The target was a histidine kinase from Bacteroidota, possibly a single domain of it.

Target sequence: MNKNGEIIIIEDDADDQFILEEAFEVLGYSNARRYFPDGEVALEYLHSTDKLPFLILSDINLPRLSGFELREKLNNDAELKLKCIPYLYFTTALNHKVVIDAYSTSAQGFFVKPNNFDELRDTLRVIMDYWTKCAAPNNF

Starting nanobody, numbered sequentially: DVQLQESGGGLVQAGGSLRLSCAASGSLSTMFGVGWWRQAPGKEREFVARISALGRIVLADSVKGRFTISIDSAENTLALQMNRLKPEDTAVYYCFARNFRYYWGQGTQVTVSS

Here is the predicted structure of the unmutated complex.
């Protein structure tokens, strides 16, 4: 679906947002990036926008509304659920319980933030290439 | 994991120059950013300069035009050239490198006498 849609990125650290934008700039995808500092602001945008995002990339440890809580709200919202936006975790949190919790709630991807710029760029490329080639329910 | 070691600090008269150097145990070229912060006695740590992963340079307004930041990829060192030093530049200068975490050096003292 909408392979040129916005990439929704939920990341509370402005310096981390800047790093992600530099990585996307190097990759050269035409998709606009839209950054939100928490899940509540992201949820408000998703309700108000007439655009269909390409995917959501969310940290788990966020203020006010965690990445898990946002995923749950999207799954329980009849209108937003029908938009079928891929929801991926991108986080520093790596332990067995967190991974189990992510996949138990039907995560469409769980990625650990890498420690160097080349790995960051390559991880984002894998995410983008996978979903660009993927047949989404709302994109025939 | 990344260890940083500053050198080049010292005492200098106002209007003088110093060059700080930072040697790193890991590759600076793969970091998301590298740079310098400083802390004067009784004050909060203050941003000085950074170089991003794409080579973009940002300098604090208070040092713009006087300080120059650079990386020597072959020597894996970060440098801060400080010109026209003022007494208000007196501080401990910390080298930093970052990925999604920050790595700091132990600091080097710069003292600018009037």
């Amino acid at each position: 679906m909408n392979k040129n849609g916005e990439i929704i990125i939920i990341e509370d650290d402005a310096d981390d947002q800047f790093i992600l934008e530099e990585a996307f700039e190097v990759l050269g995808y035409s998709n606009a990036r839209r950054y939100f500092p928490d899940g509540e602001v992201a949820l408000e945008y998703l309700h108000s926008t007439d655009k269909l995002p390409f995917l959501i990339l969310s940290d788990i440890n966020l203020p006010r509304l965690s990445g898990f809580e946002l995923r749950e709200k999207l799954n329980n919202d009849a209108e937003l659920k029908l938009k079928c936006i891929p929801y991926l975790y991108f986080t520093t949190a790596l332990n067995h319980k967190v991974v189990i919790d992510a996949y138990s709630t039907s995560a469409q991807g769980f990625f650990v933030k890498p420690n160097n710029f080349d790995e960051l760029r390559d991880t984002l490329r894998v995410i983008m290439d996978y979903w660009t080639k993927c047949a989404a329910p709302n994109n025939f | 994991d990344v260890q940083l070691q500053e050198s080049g600090g010292g005492l200098v008269q106002a209007g003088g120059s110093l060059r700080l150097s930072c040697a790193a145990s890991g590759s600076l070229s793969t970091m998301f950013g590298v740079g310098w912060w400083r802390q004067a006695p009784g004050k909060e740590r203050e941003f000085v300069a950074r170089i991003s992963a794409l080579g973009r340079i940002v300098l604090a307004d208070s040092v713009k035009g006087r300080f120059t930041i650079s990386i020597d990829s072959a020597e894996n060192t970060l440098a801060l050239q400080m010109n026209r030093l003022k007494p208000e530049d007196t501080a401990v200068y910390y080298c930093f490198a970052r990925n999604f975490r920050y790595y700091w050096g132990q600091g080097t003292q710069v003292t600018v006498s009037s």

All structures and binding effects below came from computation, not experiment.

## Variant 1: N99T

N99T, in CDR3, was predicted to improve binding and was carried forward. Threonine stayed against target N115 without asparagine's hydrogen bond to its backbone, while binder F100 gained contact with target I19. The β-branched side chain may have seated the loop better.

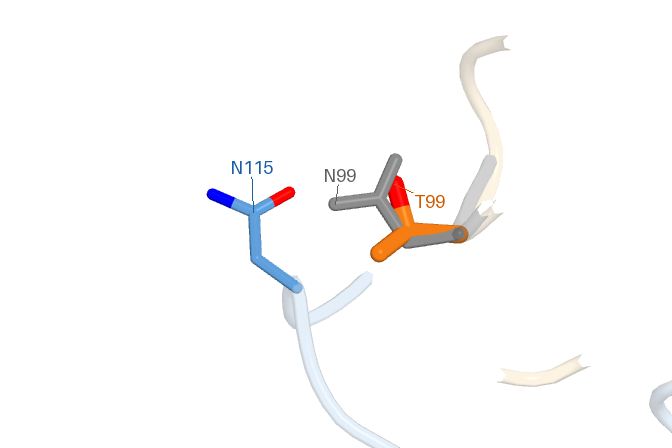
N99T beside target N115, with the old side chain gray, the new one orange and the target blue. Dashes in these pictures mark polar contacts in a single prediction; a bond that most other predictions lack is treated as absent in the text.

## Variant 2: L54R

With L54R in CDR2, predicted binding was weaker, so leucine stayed. Arginine still lay against target E22 and V26 but traded contact with F117 for a salt bridge to E25. The charge pair apparently could not replace leucine's hydrophobic fit.

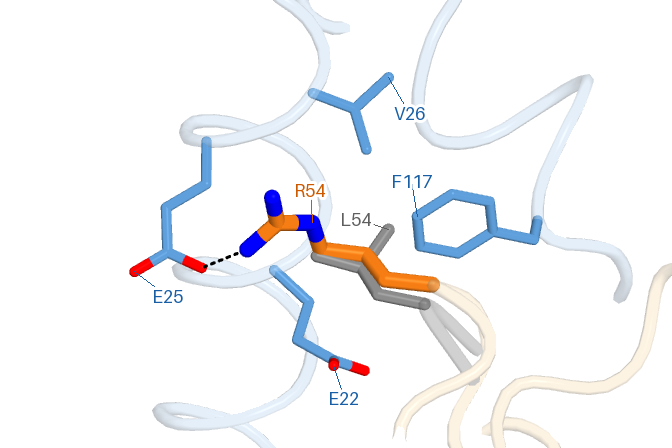
L54R with target E22, E25, V26 and F117.

## Variant 3: F32I

The CDR1 change F32I was predicted to diminish binding and was dropped. Phenylalanine had touched target I19, N116, F117 and L120. Isoleucine reached only I19 and F117, suggesting that it was too small to cover this largely hydrophobic patch.

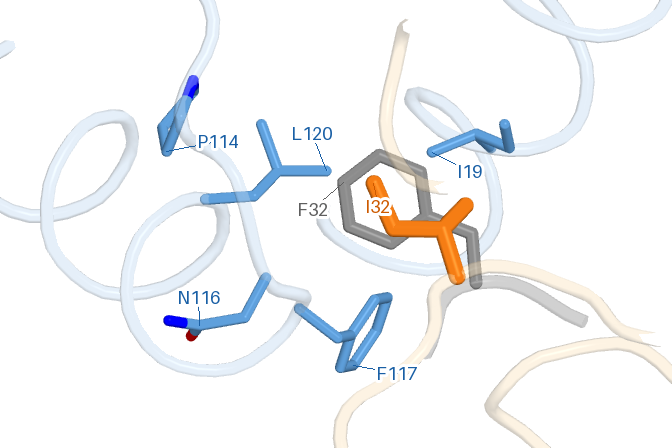
F32I with target I19, N116, F117 and L120.

## Variant 4: L54Y

Predicted binding was far weaker with L54Y, which was discarded. Leucine had rested against target E22, V26 and F117, but the variant could not be placed reliably, so its contacts offered no explanation.

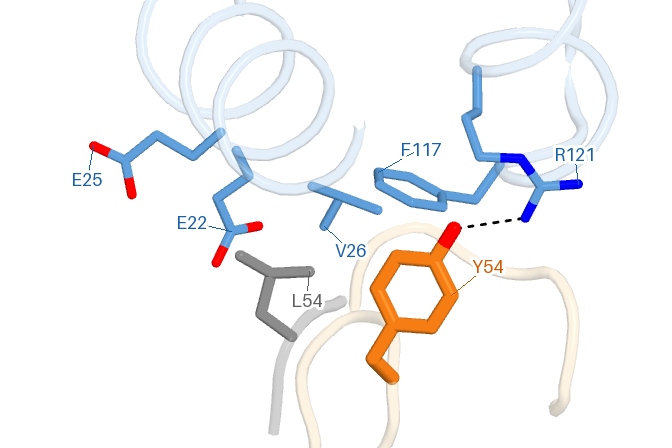
L54Y with target E22, V26 and F117.

## Variant 5: G33I, V58A, Y102N

Together, G33I in CDR1, V58A in CDR2 and Y102N in CDR3 were predicted to boost binding, and all entered the parent sequence. Where glycine had made no lasting contact, isoleucine met the hydrophobic target residues F18 and I19. Position 58 stayed out of the interface, and N102 gave up tyrosine's hydrogen bond to target D15. Binder L54 gained a backbone hydrogen bond to target E22, and binder R98 a salt bridge to target D13. Added hydrophobic burial was a plausible contributor, but no change was tested alone.

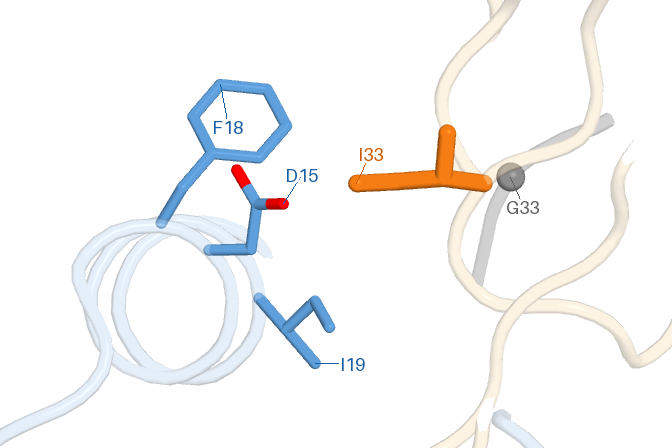
G33I with target D15, F18 and I19.

## Variant 6: F100P

F100P, in CDR3, was predicted to impair binding severely and was rejected. The ring had nestled among target D16, I19, F90, K113, P114 and L120, whereas proline met only T92. Binder I33 also lost target F18, and binder L54 its hydrogen bond to target E22. Proline probably left the pocket unfilled and may have distorted the loop.

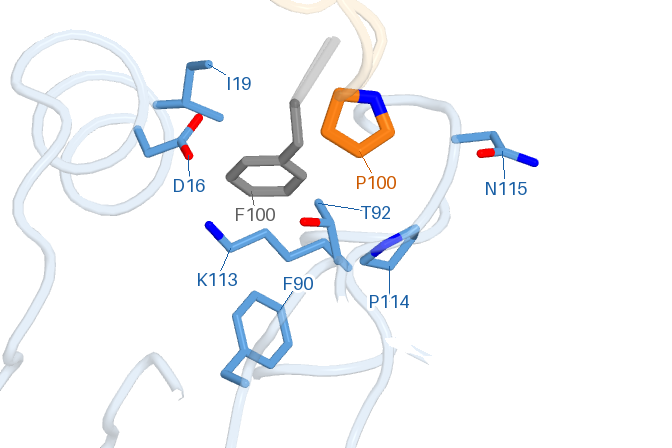
F100P with target D16, I19, F90, T92, K113 and P114.

## Variant 7: T30A

T30A left predicted binding essentially unchanged, and the parent sequence kept threonine. Alanine lost contact with target N116 but preserved this CDR1 position's main-chain hydrogen bond to the backbone of target F117. The threonine side chain therefore seemed to add little.

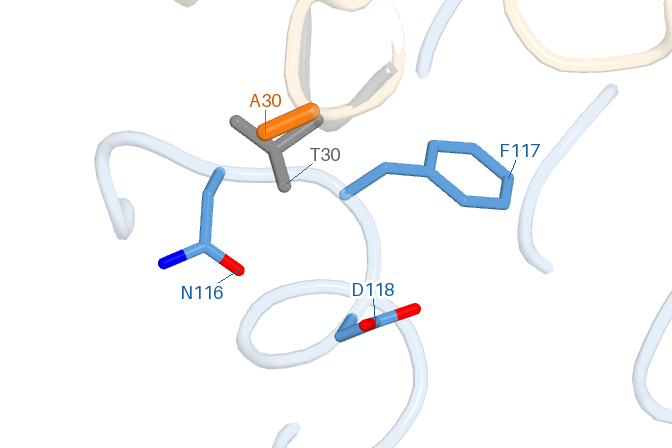
T30A with target N116, F117 and D118.

## Variant 8: F32L

Predicted binding was weaker with F32L, so phenylalanine remained. Leucine held target I19 and F117 but lost N115, N116 and L120, and binder T30 also parted from N116. Like isoleucine, it appeared to lack the reach of the broad aromatic ring.

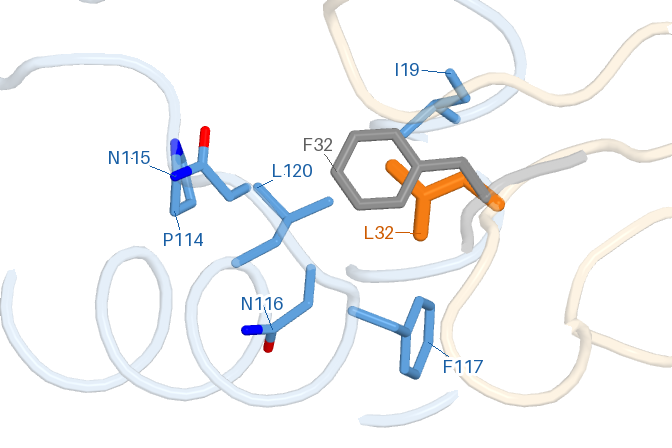
F32L with target I19, N115, N116, F117 and L120.

## Variant 9: I33L, R98L, F100L

The combination of I33L, R98L and F100L was predicted to diminish binding greatly and was set aside. No dependable model of the complex emerged. Leucine could not supply R98's salt bridges to target D13, D15 and D16, but both I33 and F100 had also contacted the target around I19, so the loss could not be assigned to one change.

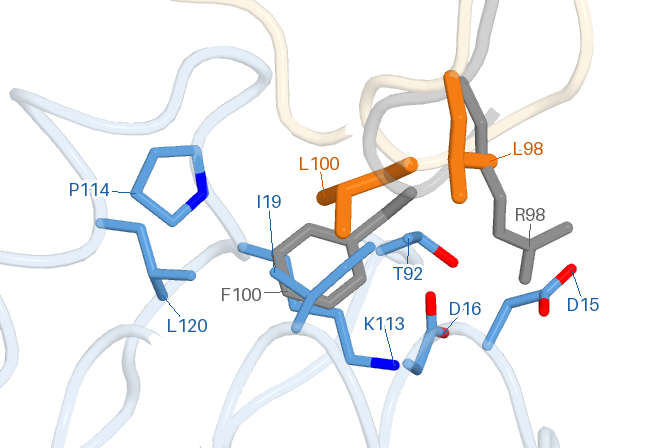
F100L and R98L with target D15, D16, I19, K113 and P114.

## Variant 10: L54Y

Tried in the updated parent sequence, L54Y again gave much weaker predicted binding and was dropped. Tyrosine kept the backbone hydrogen bond to target E22 and contact with E22 and V26, but lost F117. Neighbouring binder A53 lost its own backbone bond to E22, suggesting that the bulky ring displaced CDR2.

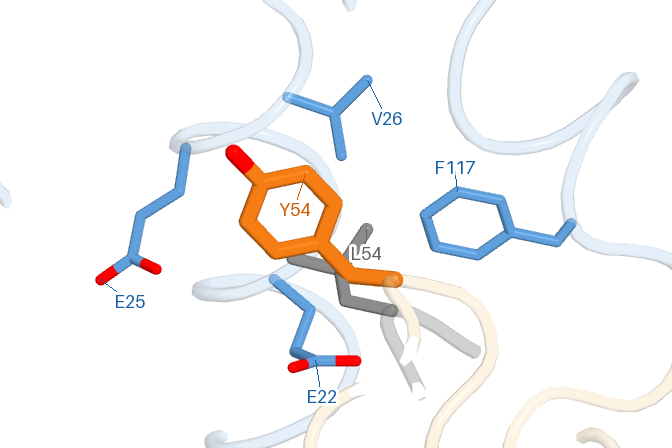
L54Y with target E22, E25, V26 and F117.

## Variant 11: S52G, R56K, R101K

S52G and R56K in CDR2, with R101K in CDR3, were predicted to impair binding, and none was kept. Glycine only grazed target F18 and E22, where serine had made a firm contact and a hydrogen bond, respectively. K56 kept the salt bridge to target E25 but not to E22, and K101 lost a faint contact with target N115. Binder T30 also let go of target N116 and F117. Poorer pairing with E22 may have mattered, though the changes were not separated.

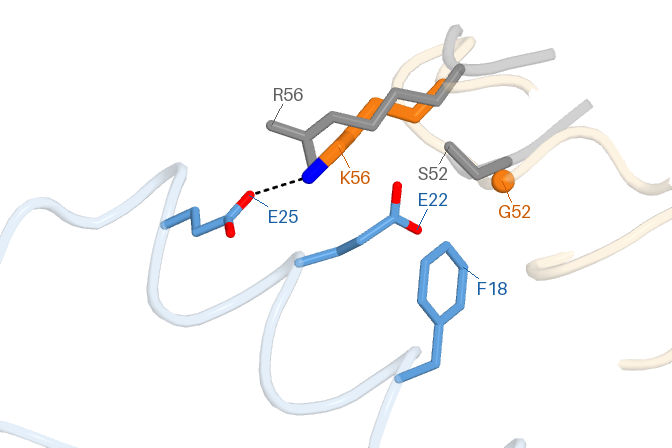
R56K and S52G with target F18, E22 and E25.

## Variant 12: T99N

The reversion T99N made predicted binding weaker, so threonine stayed. In this parent sequence, T99 both touched and hydrogen-bonded to target N115. Asparagine bonded to that residue's backbone instead, and binder R98 lost its salt bridge to target D15, again hinting at an effect on loop position.

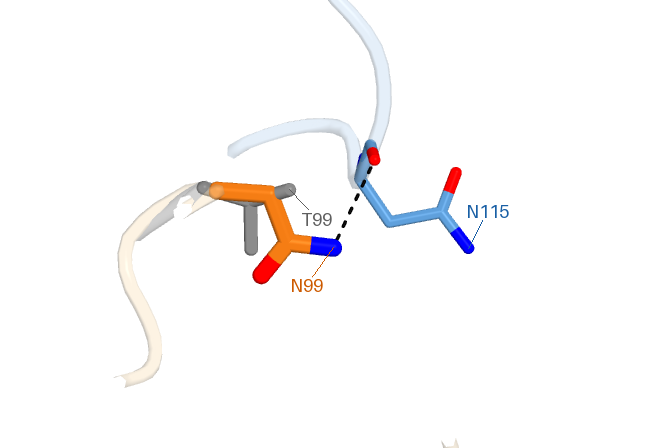
T99N beside target N115.

## Variant 13: A53K

Predicted binding was stronger with A53K in CDR2, which joined the parent sequence. Like alanine, lysine touched target F117 and made a backbone hydrogen bond to target E22. Binder F100 gained a backbone hydrogen bond to target N115, and binder R101 settled against the same residue. Meanwhile, binder T30 lost target N116 and F117, and binder F32 lost target L120. Positive charge may suit this acidic surface, but lysine formed no salt bridge, and its own contacts did not explain the gain.

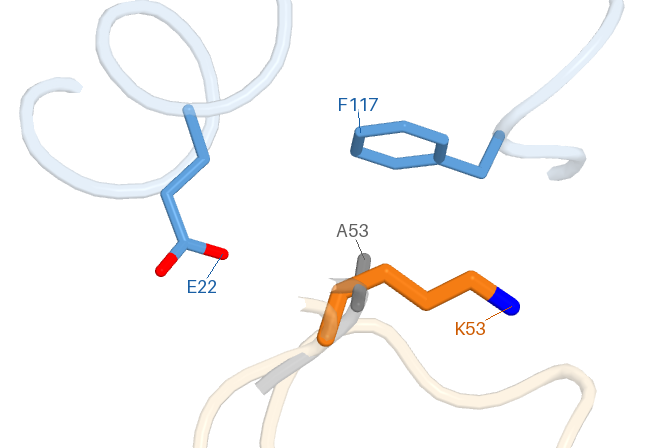
A53K with target E22 and F117.

## Variant 14: I33G, K53A, T99N

The joint reversions I33G, K53A and T99N were predicted to diminish binding sharply and were not adopted. Glycine gave up contact with target D15, F18 and I19. Binder F100 and R101 lost their links to target N115, and binder L54 its hydrogen bond to target E22. Restored contacts at binder T30 and F32 did not compensate, supporting the value of I33, K53 and T99 as a set.

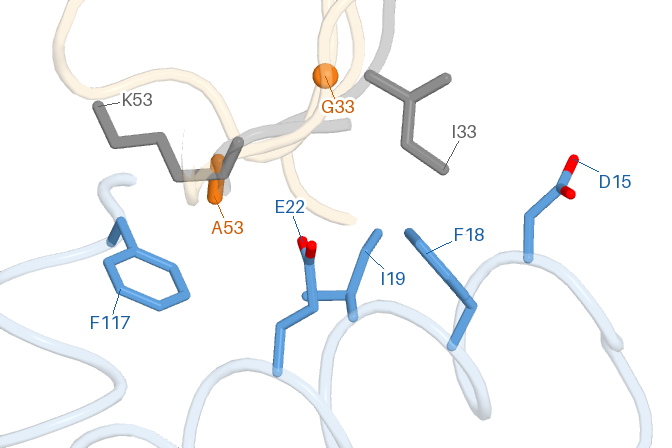
K53A and I33G with target D15, F18, I19, E22 and F117.

## Variant 15: S29L

S29L made no appreciable difference to predicted binding and was not retained. Neither side chain at this CDR1 position engaged the target consistently.

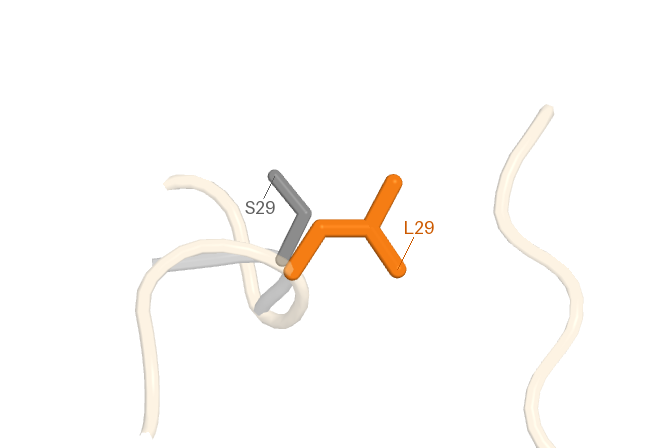
S29L, with no target residue near enough to draw.

## Variant 16: T99R

With T99R, predicted binding was far weaker, and the parent sequence stood. Arginine touched target N115 and bonded to its backbone, but binder F100 and R101 lost their links to that residue. As with asparagine, this backbone bond seemed less useful than threonine's compact fit.

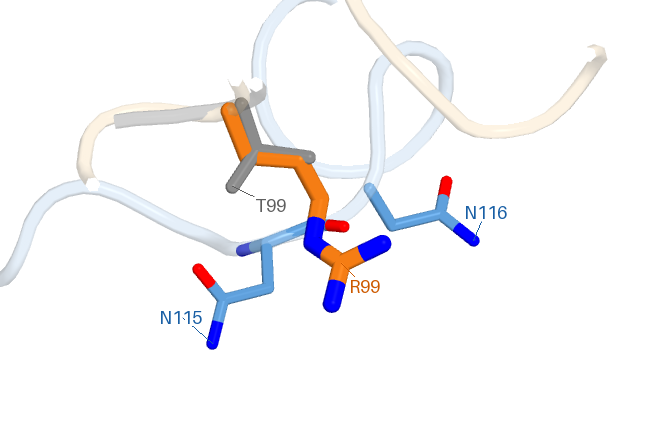
T99R with target N115 and N116.

## Variant 17: F32V, L54I, F96N

F32V, L54I and the CDR3 change F96N were together predicted to impair binding and were discarded. V32 exchanged target N115 and N116 for E22, I54 exchanged target V26 for E25, and N96 lost a marginal contact with target D15. Binder I33 lost target D15 and I19, and binder R98 its bridge to target D13, although binder T30 and T99 gained contacts along target N115 to F117. The interface appeared to shift, with no single change identifiable as the cause.

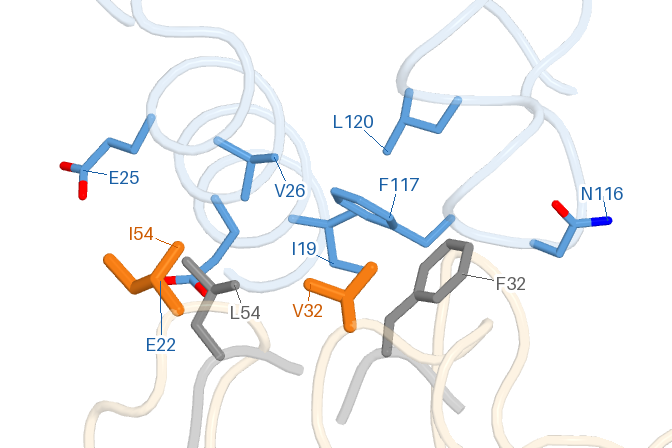
F32V and L54I with target I19, E22, E25, V26, N116 and F117.

## Final design

The best design carried G33I, A53K, V58A, N99T and Y102N. Its predicted binding was far stronger than the starting nanobody's, and its interface was modelled with confidence.

Final sequence: DVQLQESGGGLVQAGGSLRLSCAASGSLSTMFIVGWWRQAPGKEREFVARISKLGRIALADSVKGRFTISIDSAENTLALQMNRLKPEDTAVYYCFARTFRNYWGQGTQVTVSS

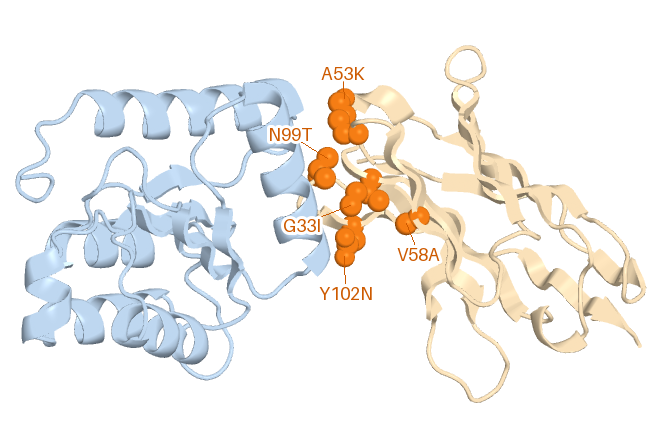
The final complex, with the target pale blue, the binder pale orange and side chains that differ from the start as orange spheres.

## What the target wants

The predictions favored a hydrophobic centre around target I19, built from phenylalanines at binder positions 32 and 100 and probably isoleucine at 33. Beside it, binder R98 paired with target D13, D15 and D16, binder R56 with target E22 and E25, and binder S52 hydrogen-bonded to E22. These polar positions, like 33, were only varied alongside others. Single changes supported lysine at 53, leucine at 54 against target E22 and V26, and threonine at 99 against target N115.

The predictions disfavored smaller aliphatic residues at binder position 32, proline at 100, arginine or tyrosine at 54, and asparagine or arginine at 99, while positions 29 and 30 tolerated the changes tried. An added salt bridge or backbone hydrogen bond did not by itself ensure stronger predicted binding.